# Mutating a minibinder against a DUF503 protein

The target is a DUF503 domain-containing protein from Planctomycetota.

Target sequence: MVVGVMQVELRIEWAESLKDKRRVVKSLKDRLHREHLVSVAEVAALETPTVAVLGIAAVGHDGQRVGETLDRISAKLLTLHDADVAATTREMLHGIARPEHKGAGAELDEDAIARELLGRELGIDEPGAGGPRASEQEQGER

Starting binder: DDIVDLSIDEAVDIILGLSSEEREFYIYVKRKSRRIFRKARKKKPPDKAFAKKVLNAFSKRVKKFGNPKLEKLVAHLIFKNLQ

The two are predicted to dock like this:
Amino acid sequence: MVVGVMQVELRIEWAESLKDKRRVVKSLKDRLHREHLVSVAEVAALETPTVAVLGIAAVGHDGQRVGETLDRISAKLLTLHDADVAATTREMLHGIARPEHKGAGAELDEDAIARELLGRELGIDEPGAGGPRASEQEQGER
Amino acid sequence: DDIVDLSIDEAVDIILGLSSEEREFYIYVKRKSRRIFRKARKKKPPDKAFAKKVLNAFSKRVKKFGNPKLEKLVAHLIFKNLQ
């Protein structure tokens, strides 16, 4: 499995408000989603009208094809009439890290941890004893 | 306009085939032309004659690359500012 990620800084020098930026970004996201199998999100500079920082991610089987998709998107961004590409950063993630380690962990899972904690607090099998704390957490509104 | 009517896909295909120097030049022209047209709009709407003047200002440098696709792309870019 290959995951290609790309971060793009767009400059929208004419934008005077976040509404101006949102229009440009929305139009771009809609087009990219129609034409490519990618995820697109604004990931930084959210409160800066003249700058949009987009994160773009593509997943695929073949790193060359994922790279070609990101290359095509990069070139498409260079055709934008209402925004400039100021910076582009790309990373290609090959393979997947091993899934959870099973069996190899002679060290144990959450069950071993839970048994150790229960040993310290005998009788915590009673969730009703914990009930009082649930109502207190409701005042923790921020 | 008709003489510069590249589709997005056609423009993308040209951009993907540019050298690093040609791509940097395209990016430069894109920024400069947009600013030129923005200033002109403060006075009156630009027309095709104005766009041709802007294109001519870059023509000698564009032609030095010897790449007809880059010439077409730059013309497309500049005339796109009329919209």

All structures and binding effects here are predictions, not measurements.

## Trial 1

Problem: Binder Ile27 packs against target Leu78, while Arg31 grazes target Asp84 and Arg34 salt-bridges it. After Ile27 to Trp, Arg31 to Glu and Arg34 to Lys, how does binding compare?

Solution: It is predicted to be far worse, with no reliable docking. Tryptophan may be too bulky, or glutamate may repel Asp84.

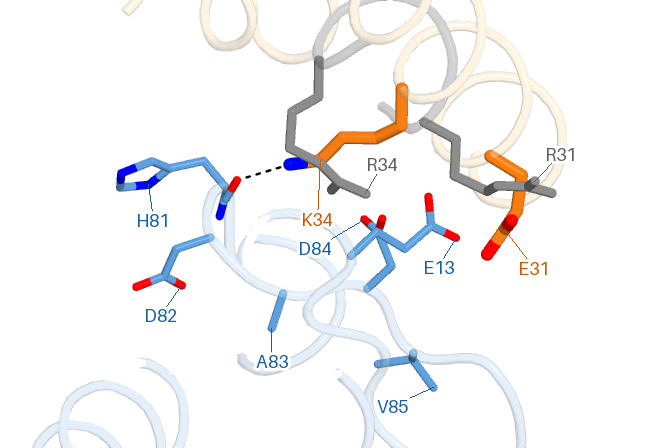
Arg34 to Lys and Arg31 to Glu near target Asp84, with old side chains gray, new ones orange and target residues blue. In every panel, a dashed line is a polar contact in that particular model; only those that persist from model to model count as bonds in the text.

## Trial 2

Problem: Binder Arg38 brushes target Trp14; Lys80 and Gln83 brush target His81. Do Arg38 to Ile, Lys80 to Arg and Gln83 to Leu strengthen binding?

Solution: No, predicted binding stays roughly level. Only Arg80 keeps its light touch, suggesting the lost contacts contribute little. The starting design remains the baseline.

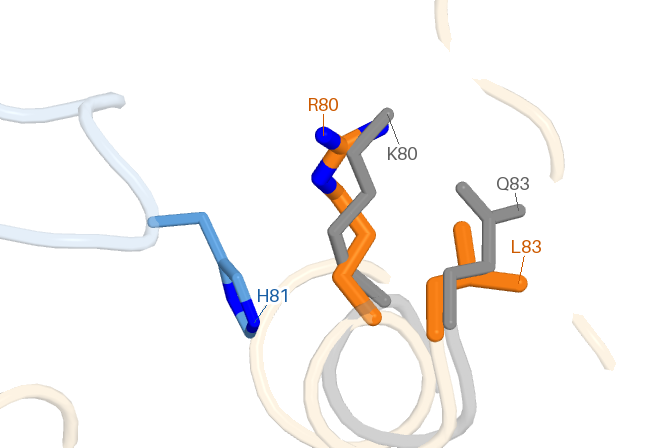
Lys80 to Arg and Gln83 to Leu beside target His81.

## Trial 3

Problem: Binder Ile8 skims target Arg31, Lys76 and Thr79, Arg23 rests on target Leu78, and Arg35 salt-bridges target Glu13. Would skipping Ile8 to Glu, Arg23 to Met and Arg35 to Tyr mean missing a better binder?

Solution: No, predicted binding declines. Glu8 pairs with target Arg31 and Lys76 but nears the like-charged target Glu35. Met23 keeps its packing, while Tyr35 loses the salt bridge, a plausible cost.

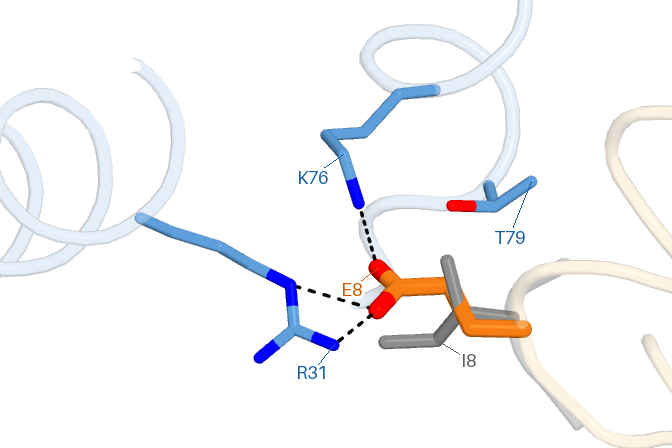
Ile8 to Glu near target Arg31, Lys76 and Thr79, with the old binder laid onto the new pose.

## Trial 4

Problem: Binder Tyr26 packs against target Leu78 and hydrogen-bonds to its backbone; Arg31 and Lys80 make glancing contacts. Would Tyr26 to Asn, Arg31 to His and Lys80 to Tyr leave binding unaffected?

Solution: No, predicted binding drops sharply, and the placement is uncertain. No single mutation can be blamed.

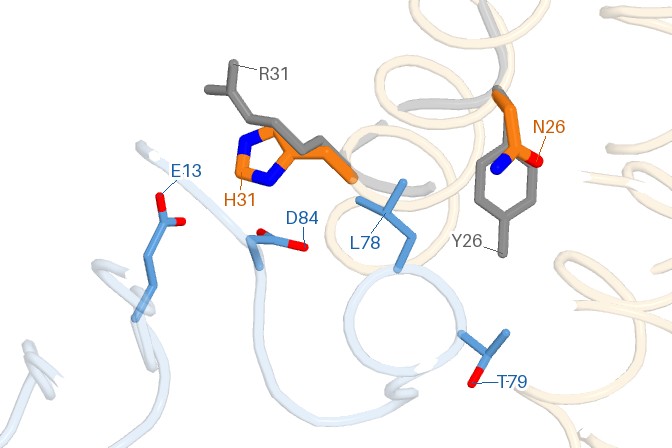
Arg31 to His and Tyr26 to Asn, laid onto the earlier pose near target Leu78 and Asp84.

## Trial 5

Problem: Binder Val29 and Lys32, in helix 2, have no steady target contact; Lys80 grazes target His81. Do Val29 to Ala, Lys32 to Leu and Lys80 to Arg improve binding?

Solution: No, it is predicted to be much worse. Yet Arg80 packs against His81, and binder Arg34 gains a hydrogen bond to that residue's backbone. The contacts don't explain the loss; the helix 2 mutations may disturb the fold.

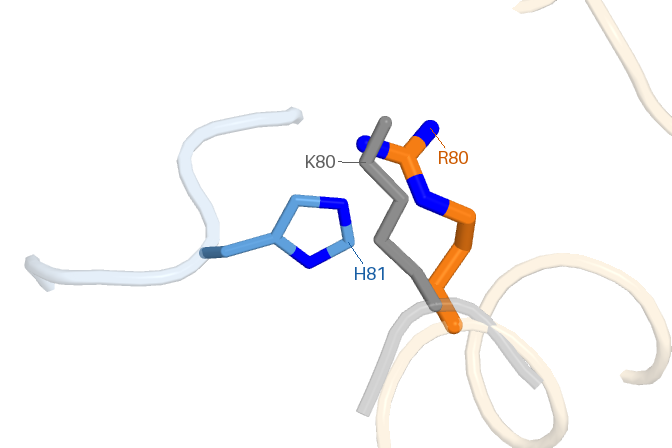
Lys80 to Arg beside target His81.

## Trial 6

Problem: Binder Ile8 and Ala11, in helix 1, only skim the target around Thr79, and Lys80 grazes target His81. After Ile8 to Val, Ala11 to Gln and Lys80 to Arg, how does binding compare?

Solution: It is predicted to be better, and this becomes the baseline. Val8 packs against target Arg31, Gln11 against Thr79 and Arg80 against His81. The longer glutamine and arginine probably close gaps, though no mutation is isolated.

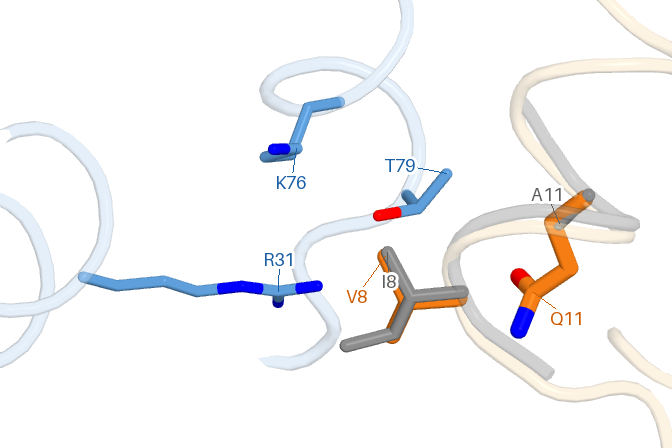
Ile8 to Val and Ala11 to Gln near target Arg31, Lys76 and Thr79.

## Trial 7

Problem: Binder Arg34 salt-bridges target Asp84 and hydrogen-bonds to the backbone of target His81; Tyr28 and Phe65 have no steady target contact. Do Tyr28 to Glu, Arg34 to Gly and Phe65 to Leu strengthen binding?

Solution: Yes, predicted binding strengthens, and all three join the baseline. None of the new residues steadily touches the target, so their contacts don't explain the gain. Arg34's bonds appear dispensable here.

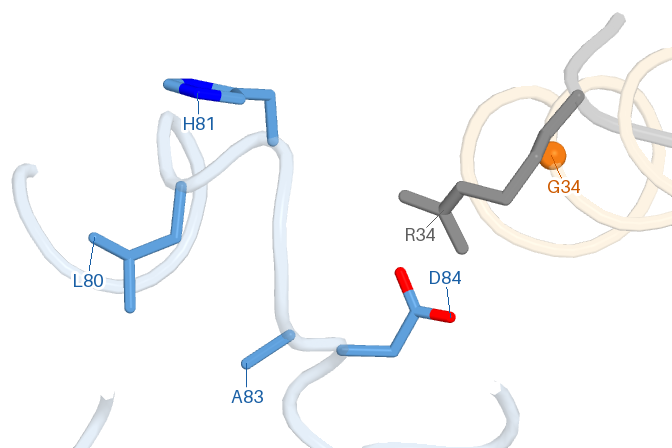
Arg34 to Gly near target His81 and Asp84.

## Trial 8

Problem: In binder helix 2, Ser20 lacks steady target contact, Tyr26 holds target Leu78 and Arg31 grazes target Asp84. Would skipping Ser20 to Pro, Tyr26 to Phe and Arg31 to Pro forfeit a better binder?

Solution: No, predicted binding falls steeply. The binder shifts, all three positions lack steady contact, and its Arg23 leaves Leu78. Phenylalanine lacks tyrosine's hydrogen-bonding hydroxyl, and Pro31 may distort the helix.

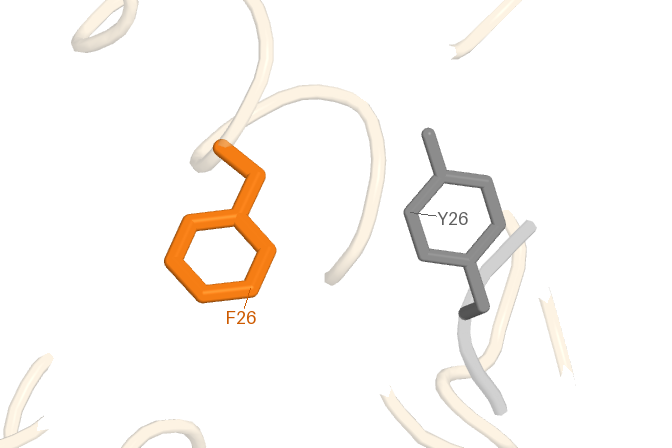
Tyr26 to Phe, with the old binder laid onto the new pose.

## Trial 9

Problem: Binder Val4 and Lys44, in loops, and Asn81, in helix 4, make no steady target contact. Would Val4 to Pro, Lys44 to Gly and Asn81 to His leave binding unaffected?

Solution: Yes, essentially, in the prediction. They remain off the interface, though binder Val12 picks up packing against target Arg72. The baseline stays.

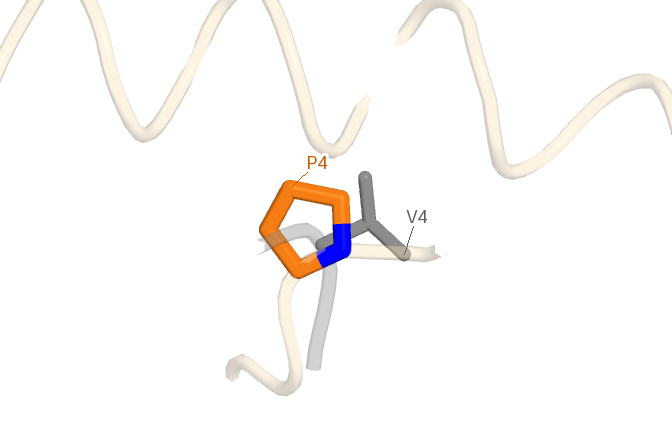
Val4 to Pro, with no target residue close enough to draw.

## Trial 10

Problem: Binder Arg31 brushes target Asp84; Lys53 and Asn81 have no steady target contact. Do Arg31 to Pro, Lys53 to Arg and Asn81 to His improve binding?

Solution: No, it is predicted to be far worse, without dependable docking. His81 was tolerated in trial 9 and Arg53 is conservative, so the mid-helix proline is the likeliest cause.

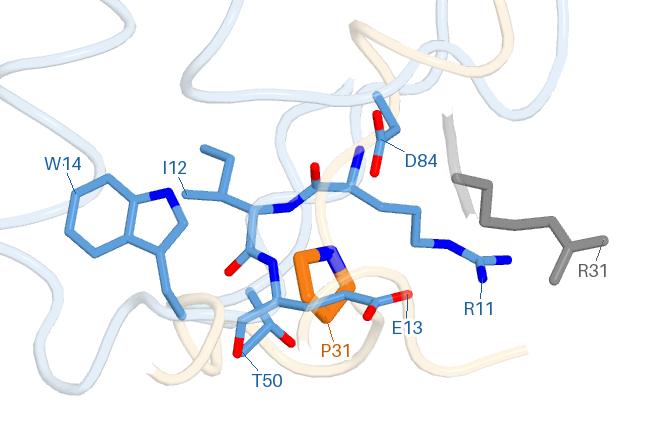
Arg31 to Pro, laid onto the earlier pose near target Glu13, Trp14 and Asp84.

## Trial 11

Problem: Binder Val8 now skims target Arg31 and Thr79, Asp9 grazes target Arg72, and Arg80 packs against target His81. After Val8 to Leu, Asp9 to Leu and Arg80 to Phe, how does binding compare?

Solution: It is predicted to be much worse. Leu8 packs against Thr79 and Phe80 against His81, while Leu9 loses contact. Hydrophobic side chains may suit these polar edges poorly.

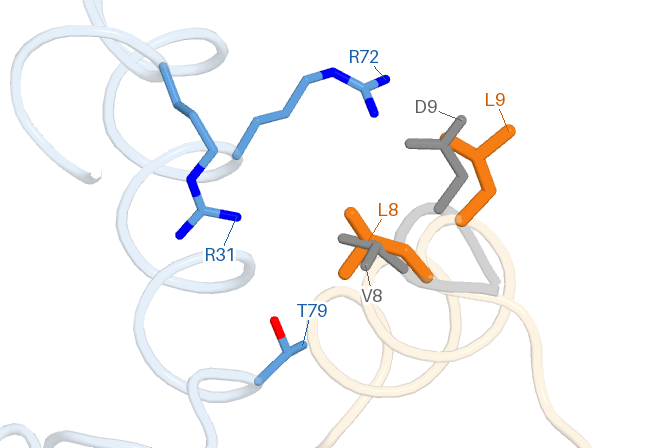
Val8 to Leu and Asp9 to Leu near target Arg31, Arg72 and Thr79.

## Trial 12

Problem: Binder Val8 skims target Arg31 and Thr79; Tyr26 and Ile27 hold target Leu78. Do Val8 to Glu, Tyr26 to Asn and Ile27 to Met strengthen binding?

Solution: No, predicted binding is about level, and the baseline stays. Asn26 loses contact, but Met27 reaches both Leu78 and target Val85. Glu8 salt-bridges target Arg31 and Lys76, again near target Glu35, and binder Arg80 hydrogen-bonds to the backbone of target Thr79 and Leu80. Gains may offset losses.

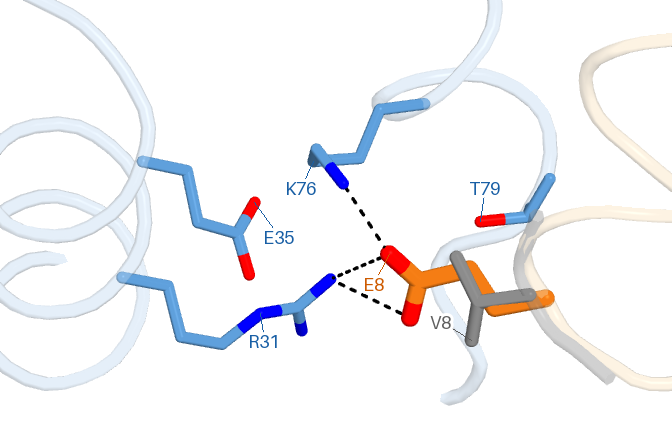
Val8 to Glu among target Arg31, Glu35, Lys76 and Thr79.

## Trial 13

Problem: Binder Asp13 salt-bridges target Arg72, Ile27 packs against target Leu78, and Arg38 now pairs with target Glu13. Would skipping Asp13 to Glu, Ile27 to Phe and Arg38 to Lys mean missing a better binder?

Solution: No, predicted binding falls sharply, with no trustworthy placement. Both charges are preserved, so suspicion falls on position 27, where methionine was tolerated but rigid rings may not fit.

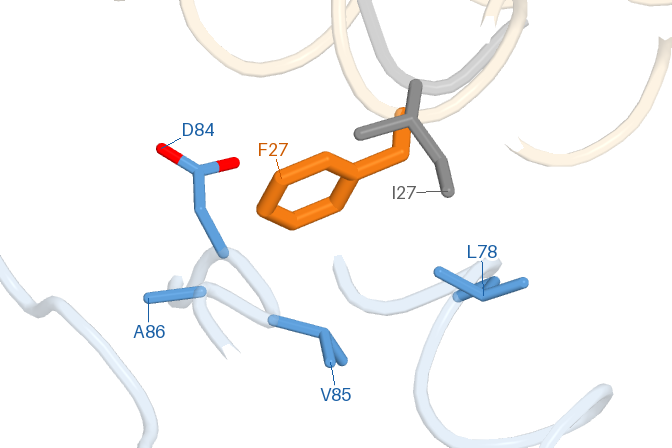
Ile27 to Phe near target Leu78 and Val85.

## Trial 14

Problem: Binder Ile15, Ile27 and Lys30 pack against target Leu78. Lys30 also salt-bridges target Asp84 and hydrogen-bonds to the backbone of target Leu80 and Ala83. Would Ile15 to Leu, Ile27 to Met and Lys30 to Asn leave binding unaffected?

Solution: No, predicted binding drops greatly. Leu15 and Met27 keep their packing, and binder Arg80 gains a backbone hydrogen bond to target Thr79. Asn30, however, makes only faint contact, probably lacking lysine's reach and charge.

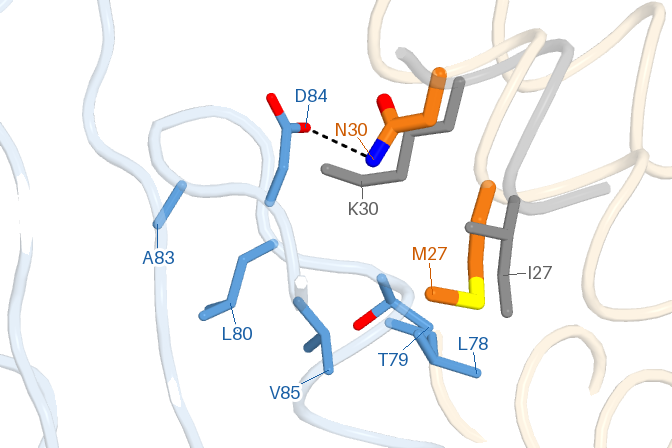
Lys30 to Asn and Ile27 to Met near target Leu78, Leu80, Ala83 and Asp84.

## Trial 15

Problem: Binder Gln11 rests on target Thr79, Lys30 bonds into the target's Leu80–Asp84 stretch, and Arg31 grazes Asp84. Do Gln11 to Val, Lys30 to Ile and Arg31 to Gln improve binding?

Solution: No, it is predicted to be far worse, with no convincing complex. Isoleucine cannot supply lysine's polar bonds, though the other mutations may contribute.

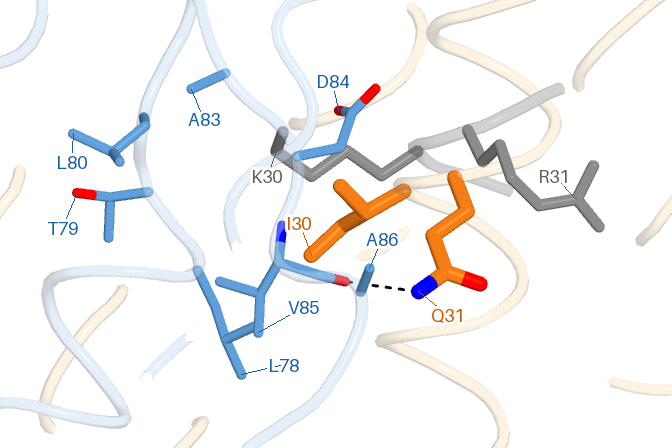
Lys30 to Ile and Arg31 to Gln near target Leu80, Ala83 and Asp84.

## Trial 16

Problem: Binder Val12 packs against target Ala75 and Lys76, Ile15 against Ala75 and target Leu78, and Arg23 against Leu78. After Val12 to Met, Ile15 to Trp and Arg23 to Val, how does binding compare?

Solution: It is predicted to be much worse, and docking is unreliable. Larger side chains around Ala75 may push the helices apart.

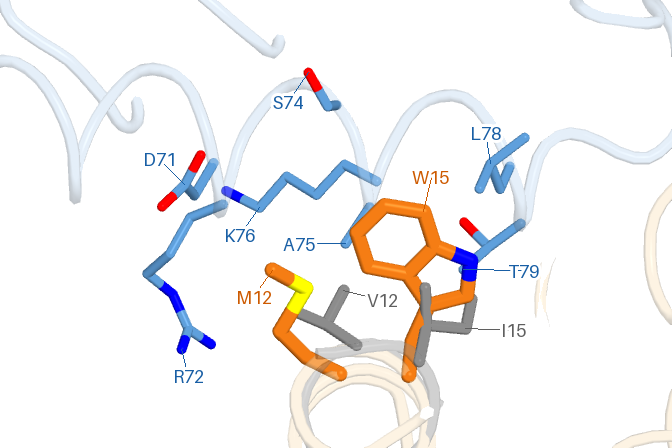
Val12 to Met and Ile15 to Trp, laid onto the earlier pose near target Ala75, Lys76 and Leu78.

## Trial 17

Problem: Binder Gln11 rests on target Thr79, Leu16 covers target Asp71, Arg72 and Ala75, and Tyr26 holds target Leu78. Do Gln11 to Asn, Leu16 to Tyr and Tyr26 to Met strengthen binding?

Solution: No, predicted binding weakens greatly. Asn11 only grazes Thr79, Tyr16 keeps just Asp71, and Met26 packs without the hydrogen bond. Binder Arg80 gains backbone hydrogen bonds to target Thr79 and Leu80, apparently too little to offset the looser fit.

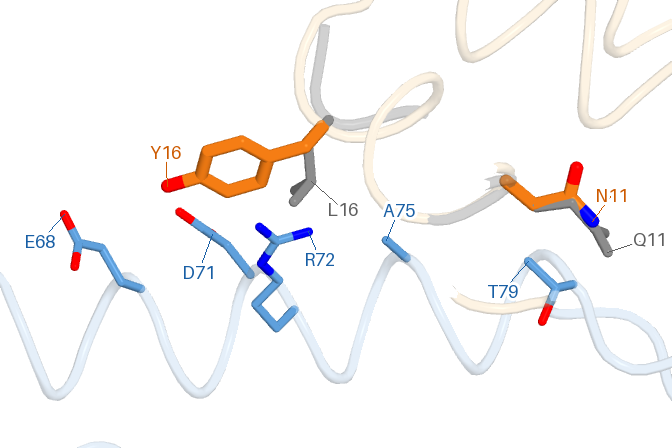
Leu16 to Tyr and Gln11 to Asn near target Asp71, Arg72, Ala75 and Thr79.

## What this target wants

The best design comes from trial 7 and carries Ile8 to Val, Ala11 to Gln, Tyr28 to Glu, Arg34 to Gly, Phe65 to Leu and Lys80 to Arg. It is predicted to bind far better than the start, with a confidently modelled interface.

Final binder: DDIVDLSVDEQVDIILGLSSEEREFYIEVKRKSGRIFRKARKKKPPDKAFAKKVLNAFSKRVKKLGNPKLEKLVAHLIFRNLQ

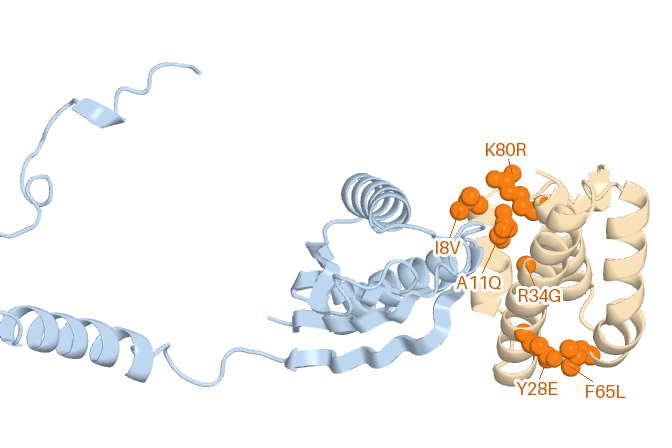
The final complex, with the target pale blue, the binder pale orange and side chains that differ from the start as orange spheres.

Mutations always came in groups, so each preference is an inference. The predictions favor aliphatic side chains at binder Val12, Ile15, Leu16 and Ile27, covering target Ala75 and Leu78. Binder Arg23 and Tyr26 add packing there, though Tyr26 can be lost when other contacts are gained.

They also favor a long, positive Lys30 reaching target Asp84 and the nearby backbone. Around the edges, binder Gln11 meets target Thr79, Arg80 meets His81, Asp13 pairs with Arg72, and Arg35 and Arg38 pair with Glu13.

The predictions disfavor aromatic rings at binder positions 15, 16 and 27, replacing Lys30 with an uncharged residue, and proline in the middle of helix 2. They also favor keeping binder Arg31: despite its light contact, every variant replacing it is predicted to bind far worse.